The target is a response regulator receiver protein from Betaproteobacteria.

Target sequence: MTLTYQDRTIERVRLIDDNAEVRQTYRYPVEELEIAAEEVIGPIVDISTLLATFDKAHDAVICDFNLKVKNYSTINGDEIVSGLYKNNFPAVLCTRIDKHLPEAIRRSRRHIPVVISPSDLSSETLENAFQTCVAEFKGNFSPIRRPWKTLIRIEGGELLGNGDLIQVNAIIPEWSPSILVSFEWRINHNAALINVRDRLAKGEIVRLYATVNVGAEDADDLFVEDWSLSK

Starting binder: SNKEIANRLFEEAAKTSDAEKALKLVDEGFKYYIPQGGIMHGLIEKLSELKENGEYETLAKIAKLLIKYNPGLKYQIEDEF

Co-folded model of the target and the binder:
Amino acid sequence: MTLTYQDRTIERVRLIDDNAEVRQTYRYPVEELEIAAEEVIGPIVDISTLLATFDKAHDAVICDFNLKVKNYSTINGDEIVSGLYKNNFPAVLCTRIDKHLPEAIRRSRRHIPVVISPSDLSSETLENAFQTCVAEFKGNFSPIRRPWKTLIRIEGGELLGNGDLIQVNAIIPEWSPSILVSFEWRINHNAALINVRDRLAKGEIVRLYATVNVGAEDADDLFVEDWSLSK
Amino acid sequence: SNKEIANRLFEEAAKTSDAEKALKLVDEGFKYYIPQGGIMHGLIEKLSELKENGEYETLAKIAKLLIKYNPGLKYQIEDEF
């Protein structure tokens, strides 16, 4: 009736999906682990209100990605999972993995250790996902997820939306000498990035430091955060 | 494959406490493949190990090889080492 990893006990898994029938399918692997399953009916107003309904010590989460439908949620699953992770809730993103997902979640990926396709969701994959979260909360990262401060060479960027979001193309030399990686940044939210837009518009190559999981095998699994002008 | 041969050499270079052997292994590995990802990161960690152990001549030689085959590392390596 509980699942314990190290000193963390999970007694309840919250099920977050706009579709009630999908929430029922999430129940099976949770119940196989002999843990309580409880649906989140919604509406989800914001992350703070959602967190107030959770048991900080014993709750974990399965969450879908596309939730801004039919007034179910104001935020999508990448924001929910990353917010829960930052508050030490074991959380897994359960969604179809297509060619658009990596870029869509990259800025949150530091706080999304595991993405599981619905077809791969089982008691085993779910248990492994929660174990990964708890290990990371204690600073224990696998080599492919370990954060490392490294140089990033930004070679170009394009403004998106109303100009507060930029898509950049960069080389991370420690990861690969030649493969470009795309990131989406919200410039106004990071002091290190305030003048990057103007420098890129002038045709400058910009070098910054950031925290990257340089041990990842695929560009799709990279996260990038904590930008700074120096090491 | 060349990649597999090189990666085995680079992994052994990262593990050995013998600085001269590490240099030989790195030099040989680059004859087969340019490492990326976790293998390249392990070589950067090796530079830190050599610096901490006072192996400055070997550090400089390995750093030159890394920059030769991955010029993008020059700024980072010169800043740190």

All structures and binding changes here are computed predictions, not experimental observations.

Q: What do the binder mutations G37→A and L73→M do? Loop residue G37 hydrogen-bonds backbone to backbone with target W175, and L73 in helix 5 rests on target P173 and E174.

A: Computed binding goes down sharply, and the mutant has no reliable placement. The close backbone approach may leave no room for a methyl group, though methionine could also be responsible.

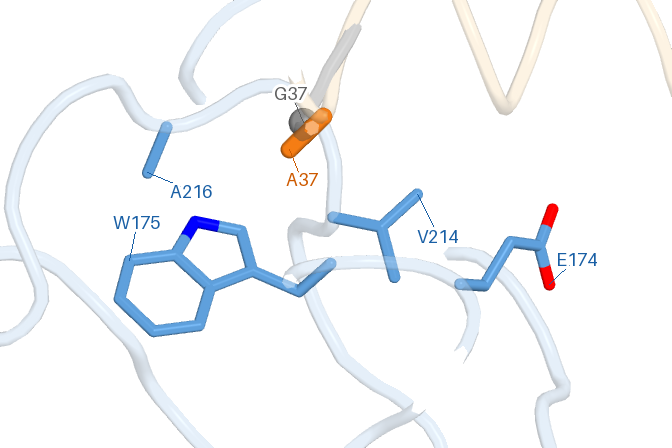
G37→A overlaid on the earlier pose near target E174, W175 and V214, with the old side chain gray, the new one orange and target residues blue. Dashes in these pictures mark polar contacts in a single prediction; some don't hold up in repeat predictions, and the text doesn't count them.

Q: What about H41→R with I44→F, both in helix 3? H41 touches target W148 and V214 and hydrogen-bonds to target E174, which I44 also contacts.

A: Computed binding goes up, making this the running best. R41 keeps those partners and forms a salt bridge with E174, despite lying near the positive target K231. F44 only grazes E174, so the charge pairing is the likelier cause, though neither mutation is tested alone.

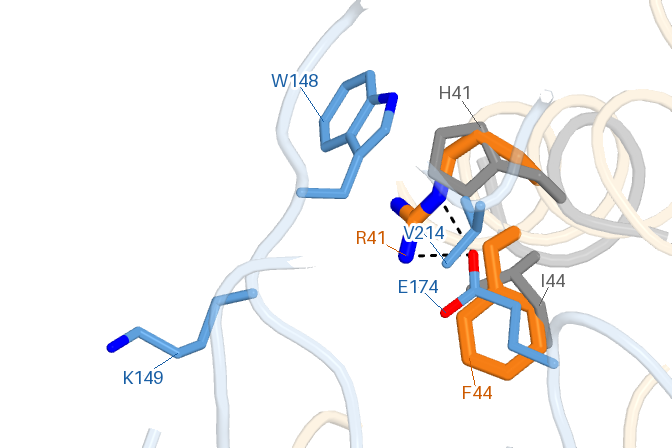
H41→R and I44→F beside target W148, E174 and V214.

Q: Binder Q36 lies in a loop against target S176 and P177, while F44 brushes target E174. How do Q36→K and F44→Y fare?

A: Computed binding goes far down, with no dependable pose. The added charge or the added hydroxyl may suit this surface poorly.

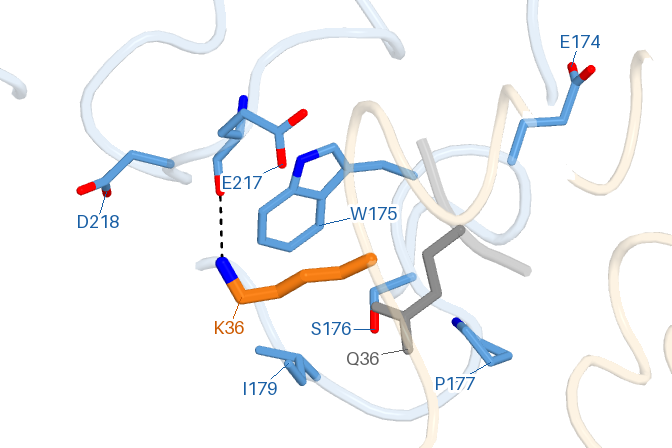
Q36→K near target W175, S176 and P177.

Q: What follows from L73→G and E80→D? In helix 5, L73 covers target P173 and E174, and E80 forms a salt bridge with target K231.

A: A large drop in computed binding follows, and the docking is uncertain. Glycine removes a nonpolar side chain and may loosen the helix, while the shorter aspartate may not reach K231.

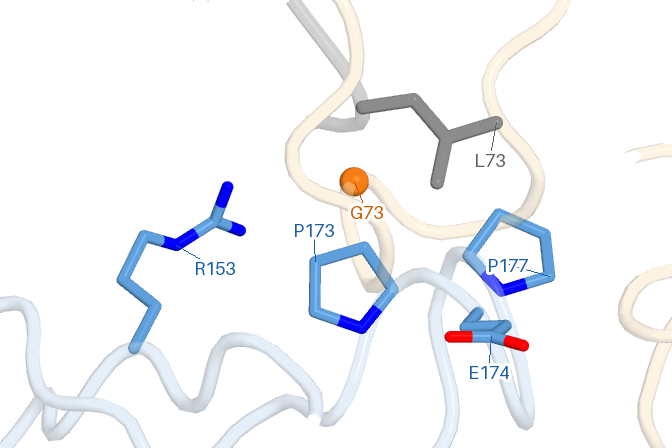
L73→G overlaid on the earlier pose by target P173 and E174.

Q: Binder R41 pairs with target E174, and Y75 in helix 5 leans on target R207. What do R41→H and Y75→P do?

A: They send computed binding steeply down and leave no trustworthy pose. Histidine served at 41 in the starting design, so suspicion falls more on proline, which disrupts helices.

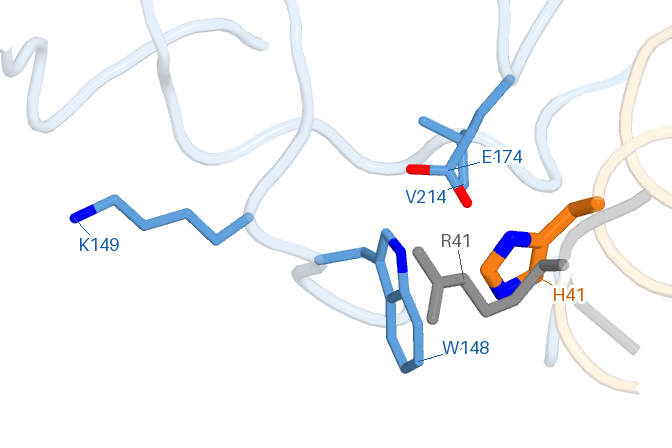
R41→H beside target W148, E174 and V214.

Q: How does a mutant with R41→P, L73→W, Y75→I and Q76→L fare? The first three old residues contact target E174, P173 and R207, respectively. Binder Q76 hydrogen-bonds to target T150 and E174 and touches target L151.

A: Computed binding goes down heavily, and no clear arrangement emerges. Proline may distort helix 3, and neither it nor leucine can supply the former side-chain bonds to E174.

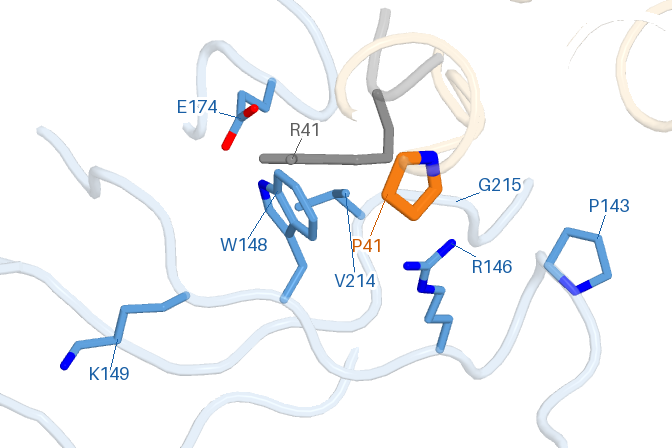
R41→P near target W148, E174 and V214.

Q: What about I34→V, R41→F, N70→Q and E80→K? Binder loop residues I34 and N70 meet target P177, I34 only faintly, and N70 hydrogen-bonds to the target P173 backbone. R41 and E80 pair with target E174 and K231.

A: Computed binding falls a long way, without a credible pose. Losing the charge pairs, and putting a lysine where it could repel K231, are plausible causes.

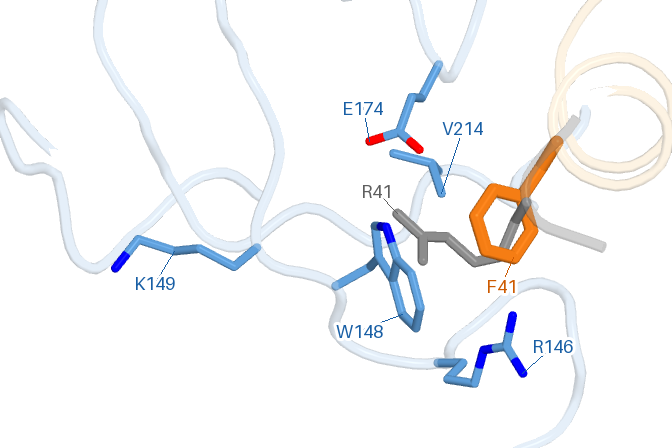
R41→F near target W148, K149 and E174.

Q: Binder Q36 sits on target S176 and P177, and Q76 bonds to target T150 and E174. What comes of Q36→K and Q76→F?

A: Computed binding goes down greatly, and the placement is unresolved. Phenylalanine cannot replace glutamine's hydrogen bonds, but K36 also appeared in an earlier losing mutant and may contribute.

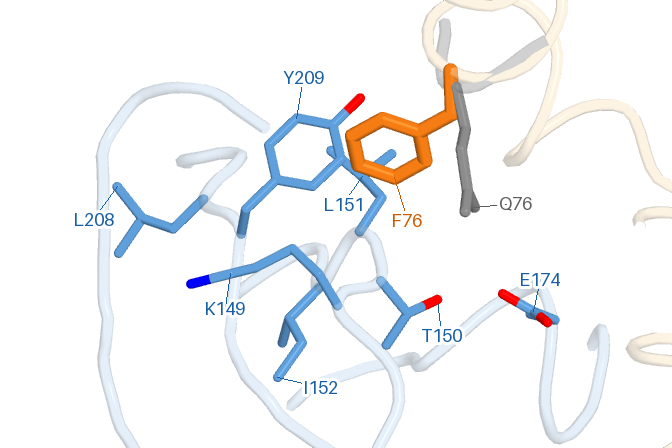
Q76→F overlaid on the earlier pose among target T150, L151 and E174.

Q: What do G37→K, R41→I, Y75→H and E80→I do? In the running best, G37 bonds to the backbone of target E174 and W175, while R41, Y75 and E80 meet target E174, R207 and K231, respectively.

A: The mutant loses much computed binding and has no convincing pose. Lysine may crowd the backbone contact, and the isoleucines cannot form salt bridges.

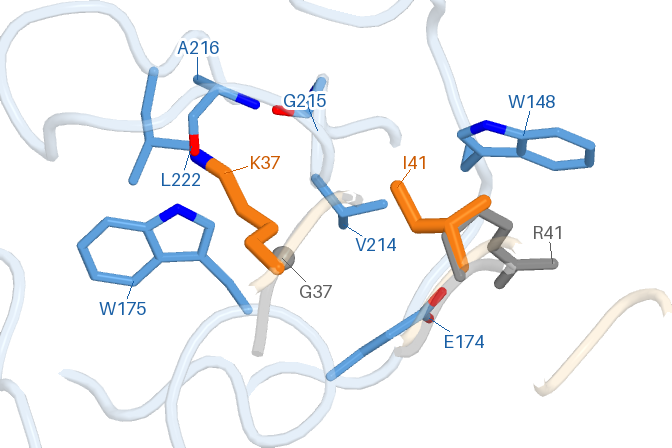
G37→K and R41→I overlaid on the earlier pose near target W148, E174 and W175.

Q: Binder F44 grazes target E174, and L73 lies against target P173 and E174. How do F44→L and L73→V fare?

A: Computed binding goes sharply down, with the docking left in doubt. Both positions stay nonpolar, so size and shape may matter, or valine may suit the helix less well.

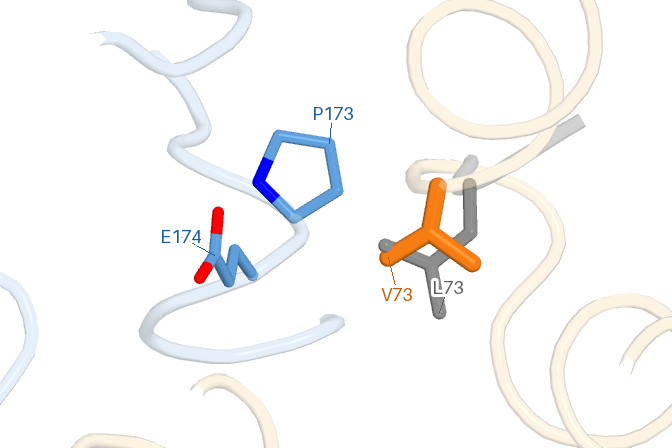
L73→V overlaid on the earlier pose beside target P173 and E174.

Q: What happens with E45→V and Q76→L? E45 in helix 3 touches target W148, and Q76 bonds to target T150 and E174.

A: Computed binding drops far, and no pose is dependable. As in the other Q76 mutants, a hydrogen-bonding amide is lost, which suggests it matters, although V45 could share the blame.

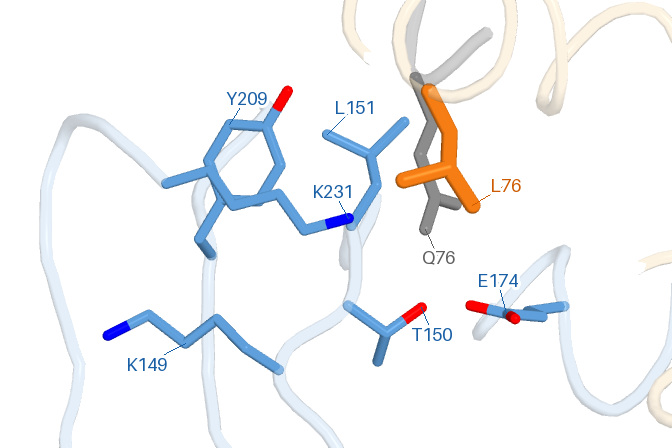
Q76→L among target T150, L151 and E174.

Q: Binder I34 just reaches target P177, and L73 contacts target P173 and E174. What do I34→Y and L73→F do?

A: They bring computed binding down a great deal, without a settled placement. Either aromatic ring may be too bulky for its site.

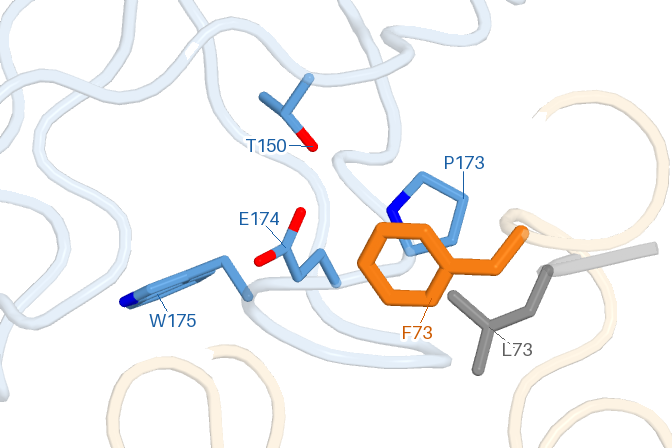
L73→F overlaid on the earlier pose near target P173, E174 and W175.

Q: What about F10→Y in helix 1 and Y33→F in a loop? Neither binder residue touches the target consistently.

A: Computed binding goes up, and this mutant becomes the running best. The new residues make no lasting target contact either. Elsewhere, binder F44 settles against target E174, while Q76 loses its hydrogen bond to that residue. The contacts do not clearly explain the gain.

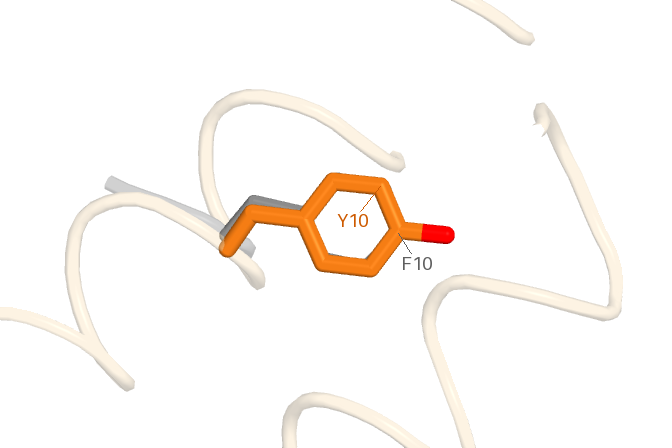
F10→Y, with no target residue close enough to draw.

Q: How do E4→A in helix 1 and S48→K in helix 3 fare? These binder residues also lack regular contact with the target.

A: Computed binding goes down by a large margin. Neither replacement gains a lasting contact, so the contacts offer no explanation.

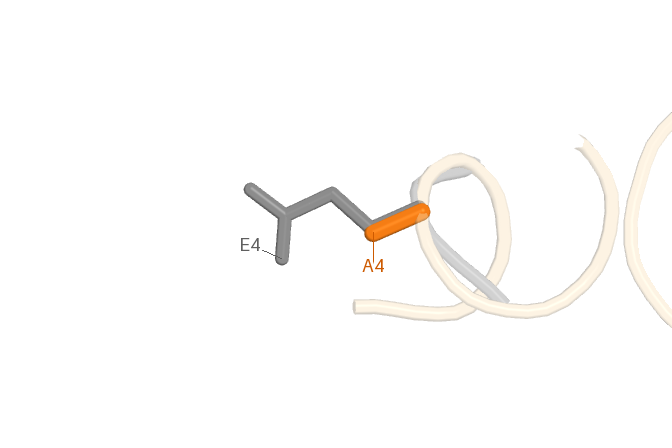
E4→A, with no target residue near enough to show.

Q: What do E4→A, F30→L, G42→S and G72→D do? The first three, in helices 1, 2 and 3, have no consistent target contact. G72 in helix 5 skims target L151, R153 and P173.

A: Up goes computed binding, and all four carry forward into the running best. D72 nestles against R153 and P173 and forms salt bridges with target R153 and R207, while the other new residues still lack steady contact. Binder Q76 regains its bond to target E174, though L73 loses contact with E174 and E45 slips from target W148. An acid beside these arginines is the likeliest source of the gain, but it is not isolated. A4 is tolerated here, which casts suspicion on K48 in the previous mutant.

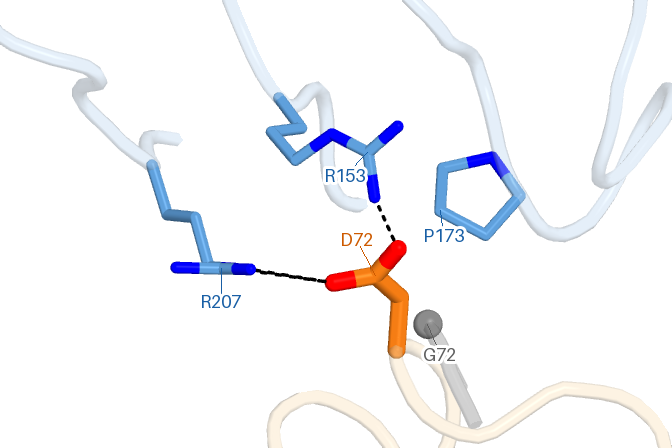
G72→D beside target R153, P173 and R207.

Q: Binder G37 bonds to the backbone of target E174 and W175, and E80 pairs with target K231. What comes of G37→L and E80→F?

A: Computed binding goes down steeply, with no reliable pose. As in earlier mutants, a side chain at 37 may obstruct the backbone approach, and phenylalanine also forfeits the salt bridge.

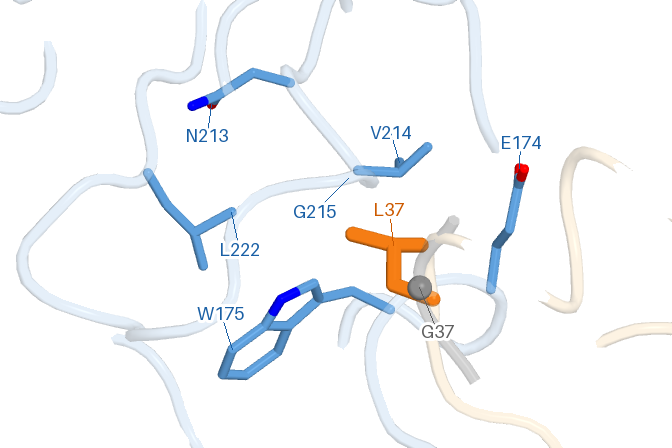
G37→L overlaid on the earlier pose near target E174, W175 and V214.

Q: What about K3→E, F44→Y, E45→K and Y75→N? Binder K3 and E45 lightly touch target E217 and W148, respectively. F44 rests on target E174, and Y75 on target L151 and R207.

A: The fall in computed binding is large, and the docking is uncertain. Asparagine gives up the ring's broad contact, and E3 may repel E217. Y44 also recurs from an earlier loss, so the cause cannot be singled out.

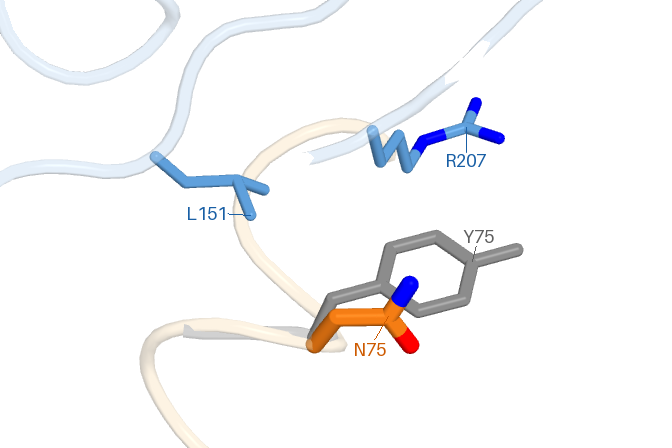
Y75→N overlaid on the earlier pose by target L151 and R207.

The best design overall carries E4→A, F10→Y, F30→L, Y33→F, H41→R, G42→S, I44→F and G72→D. Its computed binding is far above that of the start, and its interface is predicted with confidence.

Final binder: SNKAIANRLYEEAAKTSDAEKALKLVDEGLKYFIPQGGIMRSLFEKLSELKENGEYETLAKIAKLLIKYNPDLKYQIEDEF

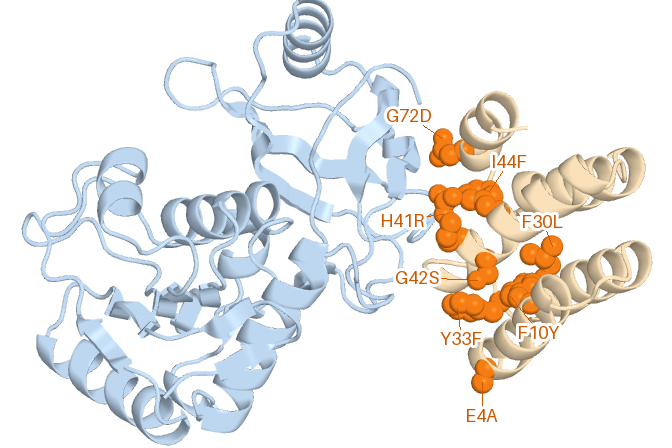
The final complex, with the target pale blue, the binder pale orange and side chains that differ from the start as orange spheres.

For this target, the predictions favor a binder that surrounds target E174, with arginine at 41 for a salt bridge, glutamine at 76 for hydrogen bonds to E174 and target T150, and nonpolar M40 and F44 alongside. They favor glycine at 37 for backbone pairing with target E174 and W175. Binder I34, Q36, N70 and L73 cover the rest of the target loop from P173 to P177, with N70 bonding to its backbone.

On helix 5, they favor acids at 72, facing target R153 and R207, and at 80, facing target K231. Binder D79 hydrogen-bonds to target Y209, and the Y75 ring lies over target L151 and R207.

The predictions disfavor mutants with a side chain at 37, a nonpolar residue at 76, proline in the contacting helices, or replacements for L73, Y75 or E80. Because every mutant combines mutations, these preferences for individual positions remain inferences.